# A minibinder on the surface of a helix-turn-helix protein

The surface covered by the binder was largely helical and rich in lysine and arginine, with glutamine, serine, threonine and a few nonpolar side chains among the charges. It belonged to a helix-turn-helix protein from Clostridium magnum.

Target sequence: MIENNLKKYRKRLSITQQMIANELGVTKQYISKIERGEDTPNIDLCYRIKKYFENSAFEKSNGTQCINLKIEDLFYETNDVDIMNI

Starting minibinder, 94 residues: SKYSEKEFLELLEKSVKEVLARLRAAKAKALEKYGKPSEKQIQEFLLGVDRELEFRSKNFIAKKEASKSQARKAEDAFESVYEEIAEELIAAAQ

This is the structural model for those sequences.
């Protein structure tokens, strides 16, 4: 199962769902759906979100802060406890 | 659940309108006091908004004994309030 930290990082950066939607050329509703875990974006979109967050952090810090955000920080596999109990 | 879908949505809409109006007033007061807010002031204000909306969403869900489906609708509605306030505050800071 793929979960995500999209909402957490977005709010830390003071970015709205609409701002992400505009950057990616998707709807705000689609961003909301991703955040709820109802859809998982393709790898291209994952990298575009990562880059957008990194660029936003750099710009908001006037070039003094760089975050090195990994795809796995945003979209990650959860531990499947049913498998672990076999 | 204790409420029909229509009754639940009407109660939710009322609660969302009330909190939105209060947060808009708080935002206006903050902008009046500070003028053009810094990035740090925006982040701190929105942290407070997020905490209040989380509290109100959880409280609404619990007090209305919301079903899983109703709780998700409530969470989405309160998250929409956050988005409106954030968009307005960020726009006002430009």

All structures and binding effects described here were computed, and none was measured.

The binder met the target with its second and third helices. On helix 2, Glu39 formed a salt bridge with target Lys60, and Asp50 with Lys11. On helix 3, Asp76 paired with target Arg36, Glu79 with Arg10 and Lys11, and Glu83 with Arg10. Each trial edited the best design so far and was compared with it.

## The charged faces of helices 2 and 3

In trial 1, Glu79Arg was predicted to destabilize the complex severely. Glu79 had bridged target Arg10 and Lys11, although it also lay near the like charge of Glu35. The variant could not be placed reliably on the target. Reversing the charge probably turned attraction to the two basic residues into repulsion.

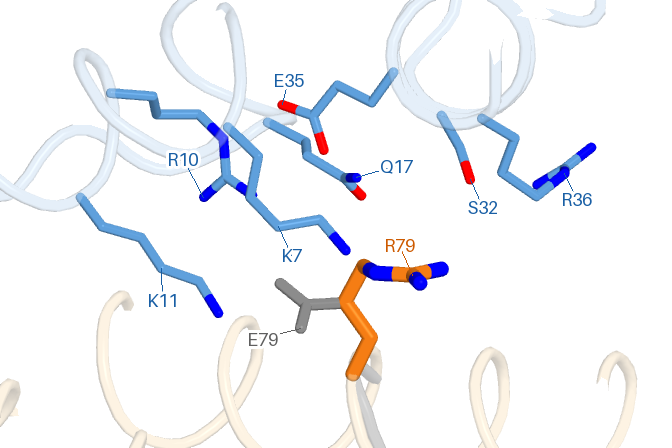
Glu79Arg is overlaid on the earlier pose near target Arg10, Lys11 and Glu35, with the old side chain gray, the new one orange and target residues blue. Here and below, any dashes link polar atoms that lie close in one sampled model; the text goes by what most predictions agree on, which may be fewer bonds.

Trial 2, Leu46Phe + Arg72Leu, was inferior by the score. Leu46 on helix 2 had only grazed target Ser14, while Arg72 on helix 3 had paired with target Glu38 close to the positive Arg36. No dependable binding arrangement emerged, and the effects of the two edits could not be separated.

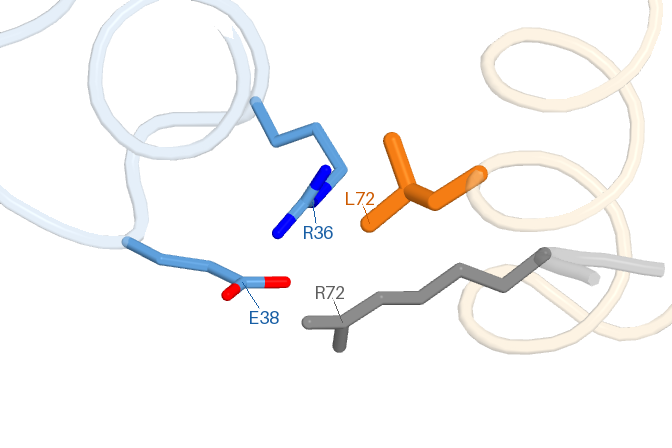
Arg72Leu is shown beside target Arg36 and Glu38.

With Glu83Asn + Ile90Phe in trial 3, predicted affinity was lower. Besides its salt bridge, Glu83 had rested against target Thr16, Gln17 and Lys28 and hydrogen-bonded to the Gln17 backbone. Ile90, farther along helix 3, had brushed target Ser14, Thr16 and Met19. The variant's placement was uncertain; losing the carboxylate was a plausible cause, but the phenylalanine may have contributed.

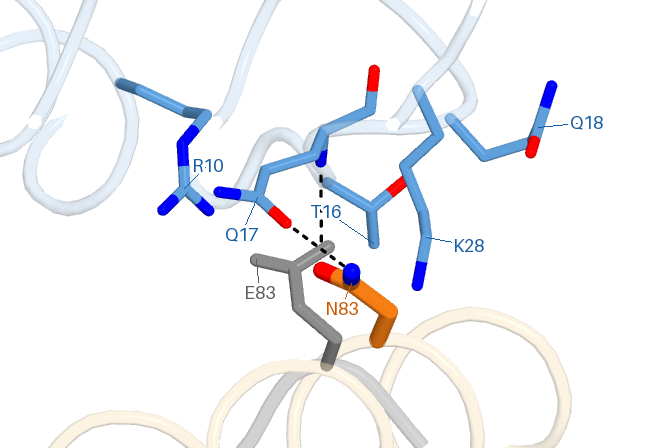
Glu83Asn appears among target Arg10, Thr16, Gln17, Gln18 and Lys28.

Asp50Ser + Tyr82Lys, in trial 4, was far inferior by the score. Both original residues had lain against target Lys11, from helices 2 and 3 respectively, and the variant found no convincing fit. Removing a negative partner while adding a positive neighbor probably made the site inhospitable to that lysine. The starting sequence remained the best design so far.

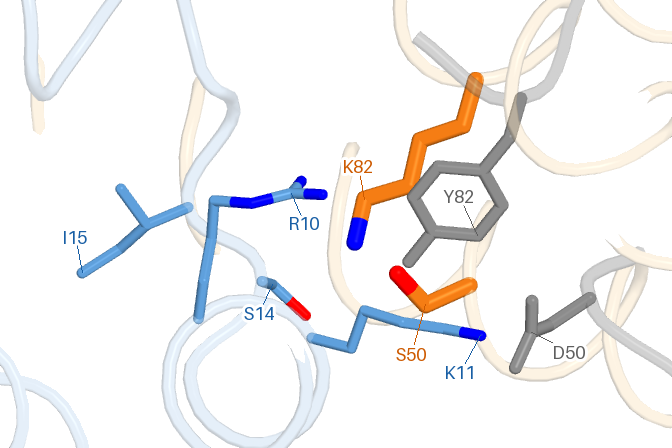
Asp50Ser + Tyr82Lys is shown with target Arg10, Lys11, Ser14 and Ile15.

## The flanks at target Arg36 and Lys60

In trial 5, Arg72Tyr was predicted to stabilize the complex and was carried forward. The arginine had faced both attraction to target Glu38 and repulsion from Arg36, whereas tyrosine packed against both. A neutral ring seemed to suit this mixed charge. Elsewhere, binder Asp76 and Ser80 gained hydrogen bonds to target Ser32 and Lys28, respectively. Binder Glu79 met target Gln17 and no longer lay close to Glu35, while binder Glu87 lost its contact with target Thr16.

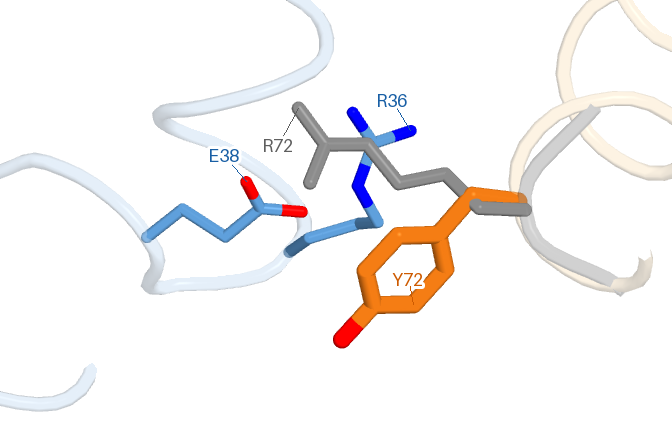
Arg72Tyr is shown at target Arg36 and Glu38, with the old binder overlaid on the new pose.

Glu39Arg lowered predicted affinity in trial 6 and was discarded. The arginine still lay against target Lys60 and hydrogen-bonded to the backbone of Glu59 and Lys60, while binder Gln43 picked up a hydrogen bond to the target's Arg12 backbone. These bonds apparently did not repay the lost salt bridge to Lys60.

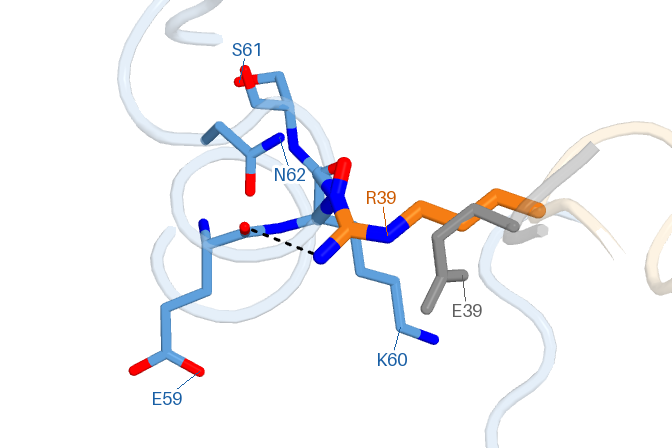
Glu39Arg appears beside target Glu59, Lys60, Ser61 and Asn62.

## Helix 3 along the target surface

Trial 7, Tyr82Phe, was inferior by the score, so tyrosine stayed. Both rings rested on target Lys11. The edit removed only a hydroxyl group, and the contacts did not reveal why that mattered.

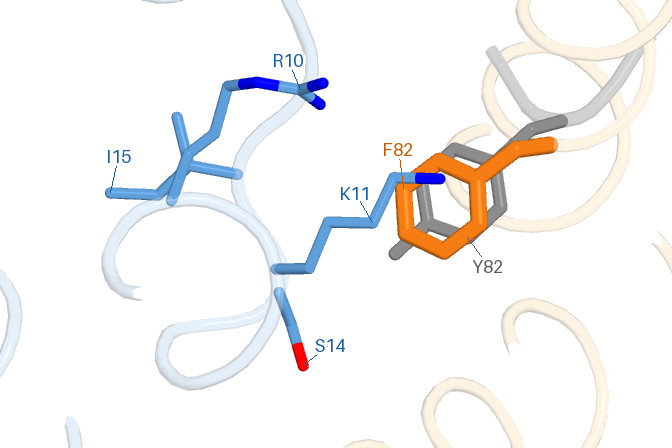
Tyr82Phe is shown near target Arg10, Lys11, Ser14 and Ile15.

For Glu83Asp in trial 8, predicted affinity was higher, and the edit was kept. Aspartate preserved the packing against target Thr16 and the hydrogen bonds that glutamate by then made to the backbone of Gln17 and Gln18. Simple contact with target Lys28 became a salt bridge, and binder Glu79 gained another with target Lys7. Shortening the side chain by one methylene group probably placed the same charge more favorably.

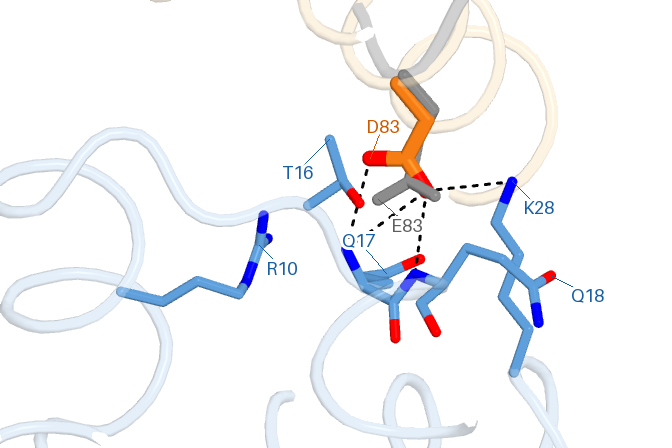
Glu83Asp is drawn among target Arg10, Thr16, Gln17, Gln18 and Lys28.

In trial 9, Tyr72Lys + Asp76Ser was predicted to destabilize the complex greatly and was dropped. Tyr72 had covered target Arg36 and Glu38, and Asp76 had paired with Arg36. The new contacts could not be modelled with confidence. Together the edits likely left Arg36 facing a positive charge without its acidic partner.

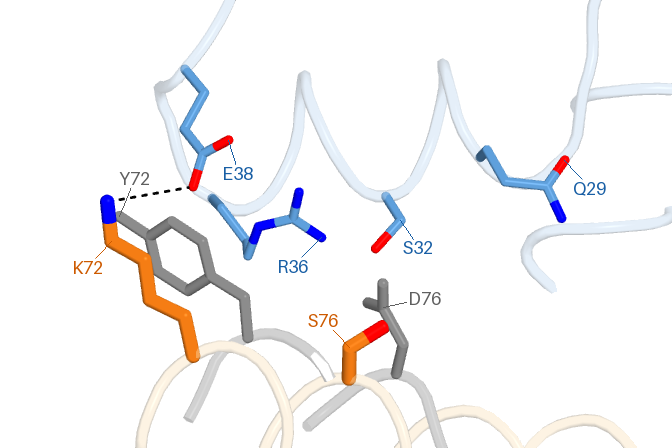
Tyr72Lys + Asp76Ser is shown with target Gln29, Ser32, Arg36 and Glu38.

Ser80Asn + Ile90Tyr was superior by the score in trial 10, and both edits entered the best design so far. Asparagine hydrogen-bonded to target Lys28, as serine had. Where isoleucine had scarcely reached target Ser14 and Met19, tyrosine settled against both and hydrogen-bonded to Lys60. These contacts suggested a benefit from the larger, polar-tipped ring, although neither edit was tested alone.

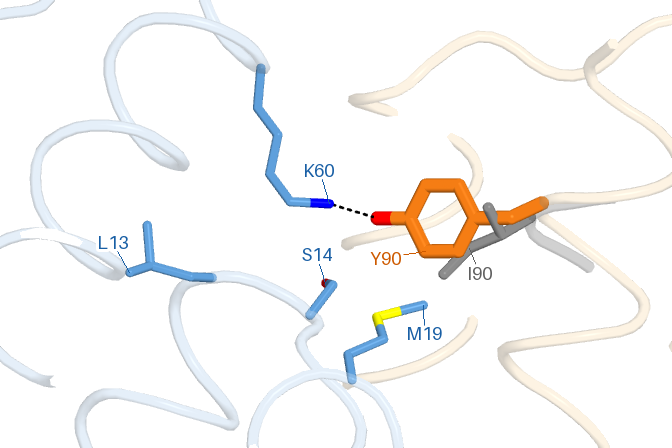
Ile90Tyr appears with target Leu13, Ser14, Met19 and Lys60.

## The contact face and its surroundings

Ser69Lys left predicted affinity about the same in trial 11 and was not adopted. Neither side chain at this helix 3 position made a lasting contact with the target, which probably explained the tolerance for added charge.

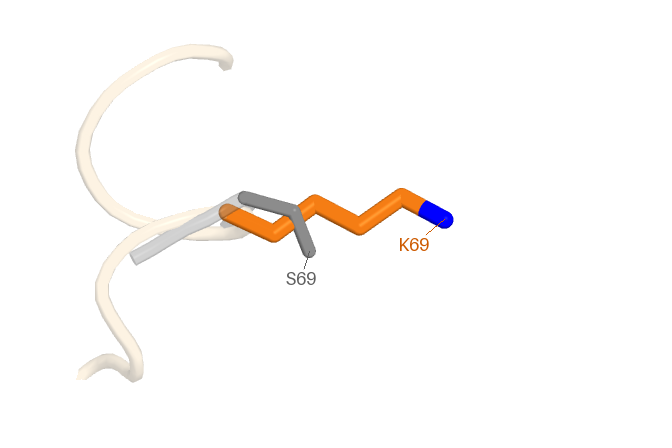
Ser69Lys is shown with no target residue close enough to draw.

In trial 12, Tyr82Met gave much lower predicted affinity and was rejected. The packing against target Lys11 disappeared, leaving only a glancing contact with Thr16. A flexible chain seemed a poor replacement for the flat surface that a ring offers to a lysine.

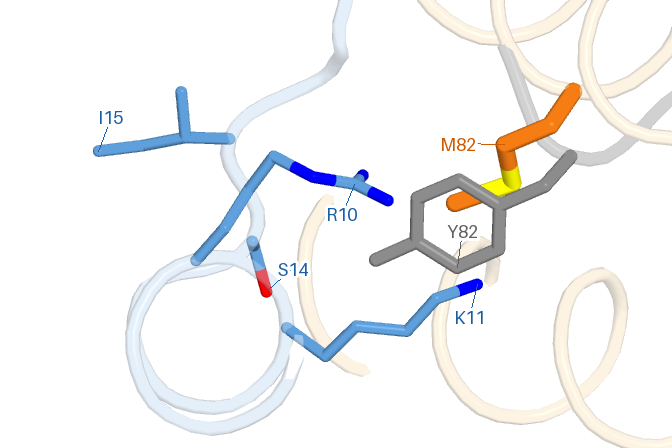
Tyr82Met is drawn near target Arg10, Lys11, Ser14 and Ile15.

Trial 13, Ser15Ala, was roughly equivalent by the score, and serine was retained. This position lay on binder helix 1, where neither residue engaged the target consistently.

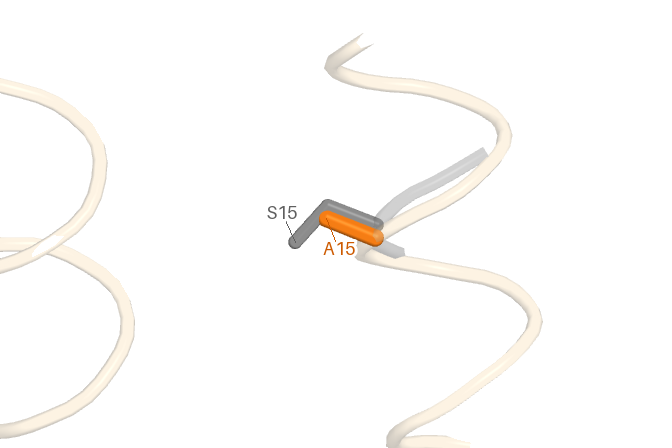
Ser15Ala appears without any target residue in drawing range.

Glu75Asp + Tyr90Gln, in trial 14, was predicted to destabilize the complex strongly and was set aside. Shortening Glu75 on helix 3 removed its faint contact with target Arg36. Gln90 hydrogen-bonded to the backbone of target Ser14 but lacked tyrosine's packing against Ser14 and Met19 and its bond to Lys60. Losing the ring was the more visible change, but the edit at 75 could also have mattered.

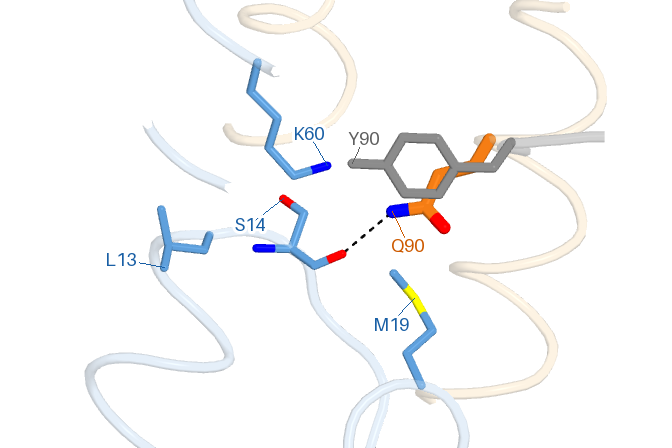
Tyr90Gln is shown beside target Leu13, Ser14, Met19 and Lys60.

With Glu84Ala in trial 15, predicted affinity was essentially unchanged, and the edit was not kept. Although adjacent to binder Asp83, neither residue held a steady contact with the target, so this charge appeared dispensable.

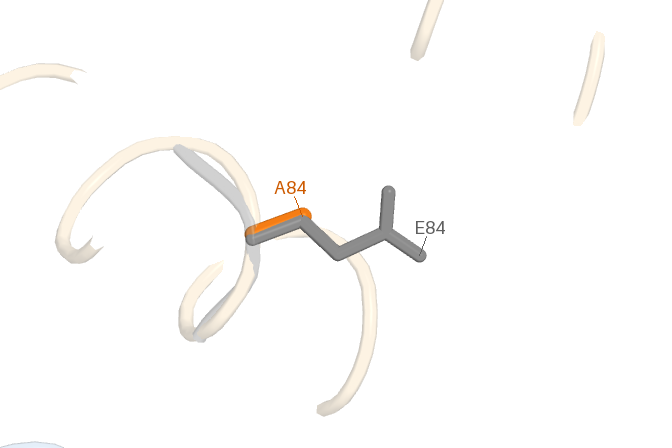
Glu84Ala is shown with no target residue near enough to include.

In trial 16, Glu75Lys was far inferior by the score and was discarded. Glutamate had only skimmed target Arg36, yet the lysine variant could not be positioned reliably. So slight a contact hardly explained the loss; repulsion from the basic surface, which can act without direct contact, was a possible cause.

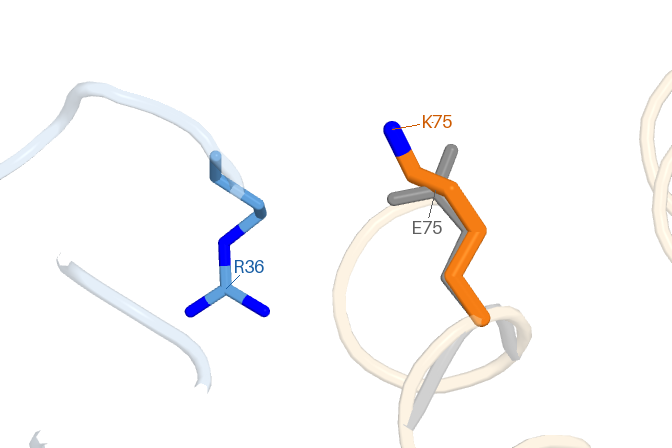
Glu75Lys is overlaid on the earlier pose beside target Arg36.

## The interface as a whole

The best design overall carried Arg72Tyr + Ser80Asn + Glu83Asp + Ile90Tyr. Its predicted affinity was far higher than that of the starting design, and its interface was modelled with confidence.

Final sequence: SKYSEKEFLELLEKSVKEVLARLRAAKAKALEKYGKPSEKQIQEFLLGVDRELEFRSKNFIAKKEASKSQAYKAEDAFENVYDEIAEELYAAAQ

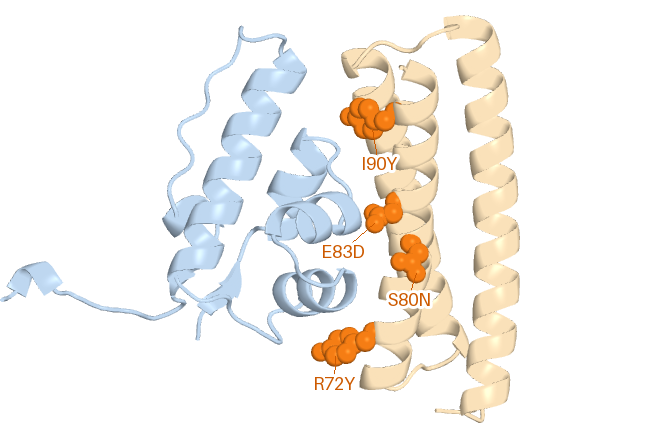
The whole final complex is shown with the target pale blue, the binder pale orange and the side chains that differ from the start as orange spheres.

The predictions favored acidic side chains set opposite the target's basic ones: Glu39 at Lys60, Asp50 at Lys11, Asp76 at Arg36, and Glu79 among Lys7, Arg10 and Lys11. At binder position 83 they preferred the shorter aspartate, which reached both target Lys28 and the backbone of Gln17 and Gln18, while a small polar residue at 80 also bonded to Lys28.

They also favored tyrosine at binder position 72 over target Arg36 and Glu38, at 82 against Lys11, and at 90 against Ser14 and Met19. The changes to avoid, by these predictions, were positive charge at 39, 75 or 79, replacement of Tyr82, and paired edits that removed the partners of target Lys11 or Arg36. Binder positions 15, 69 and 84 tolerated the edits tried but offered no predicted gain.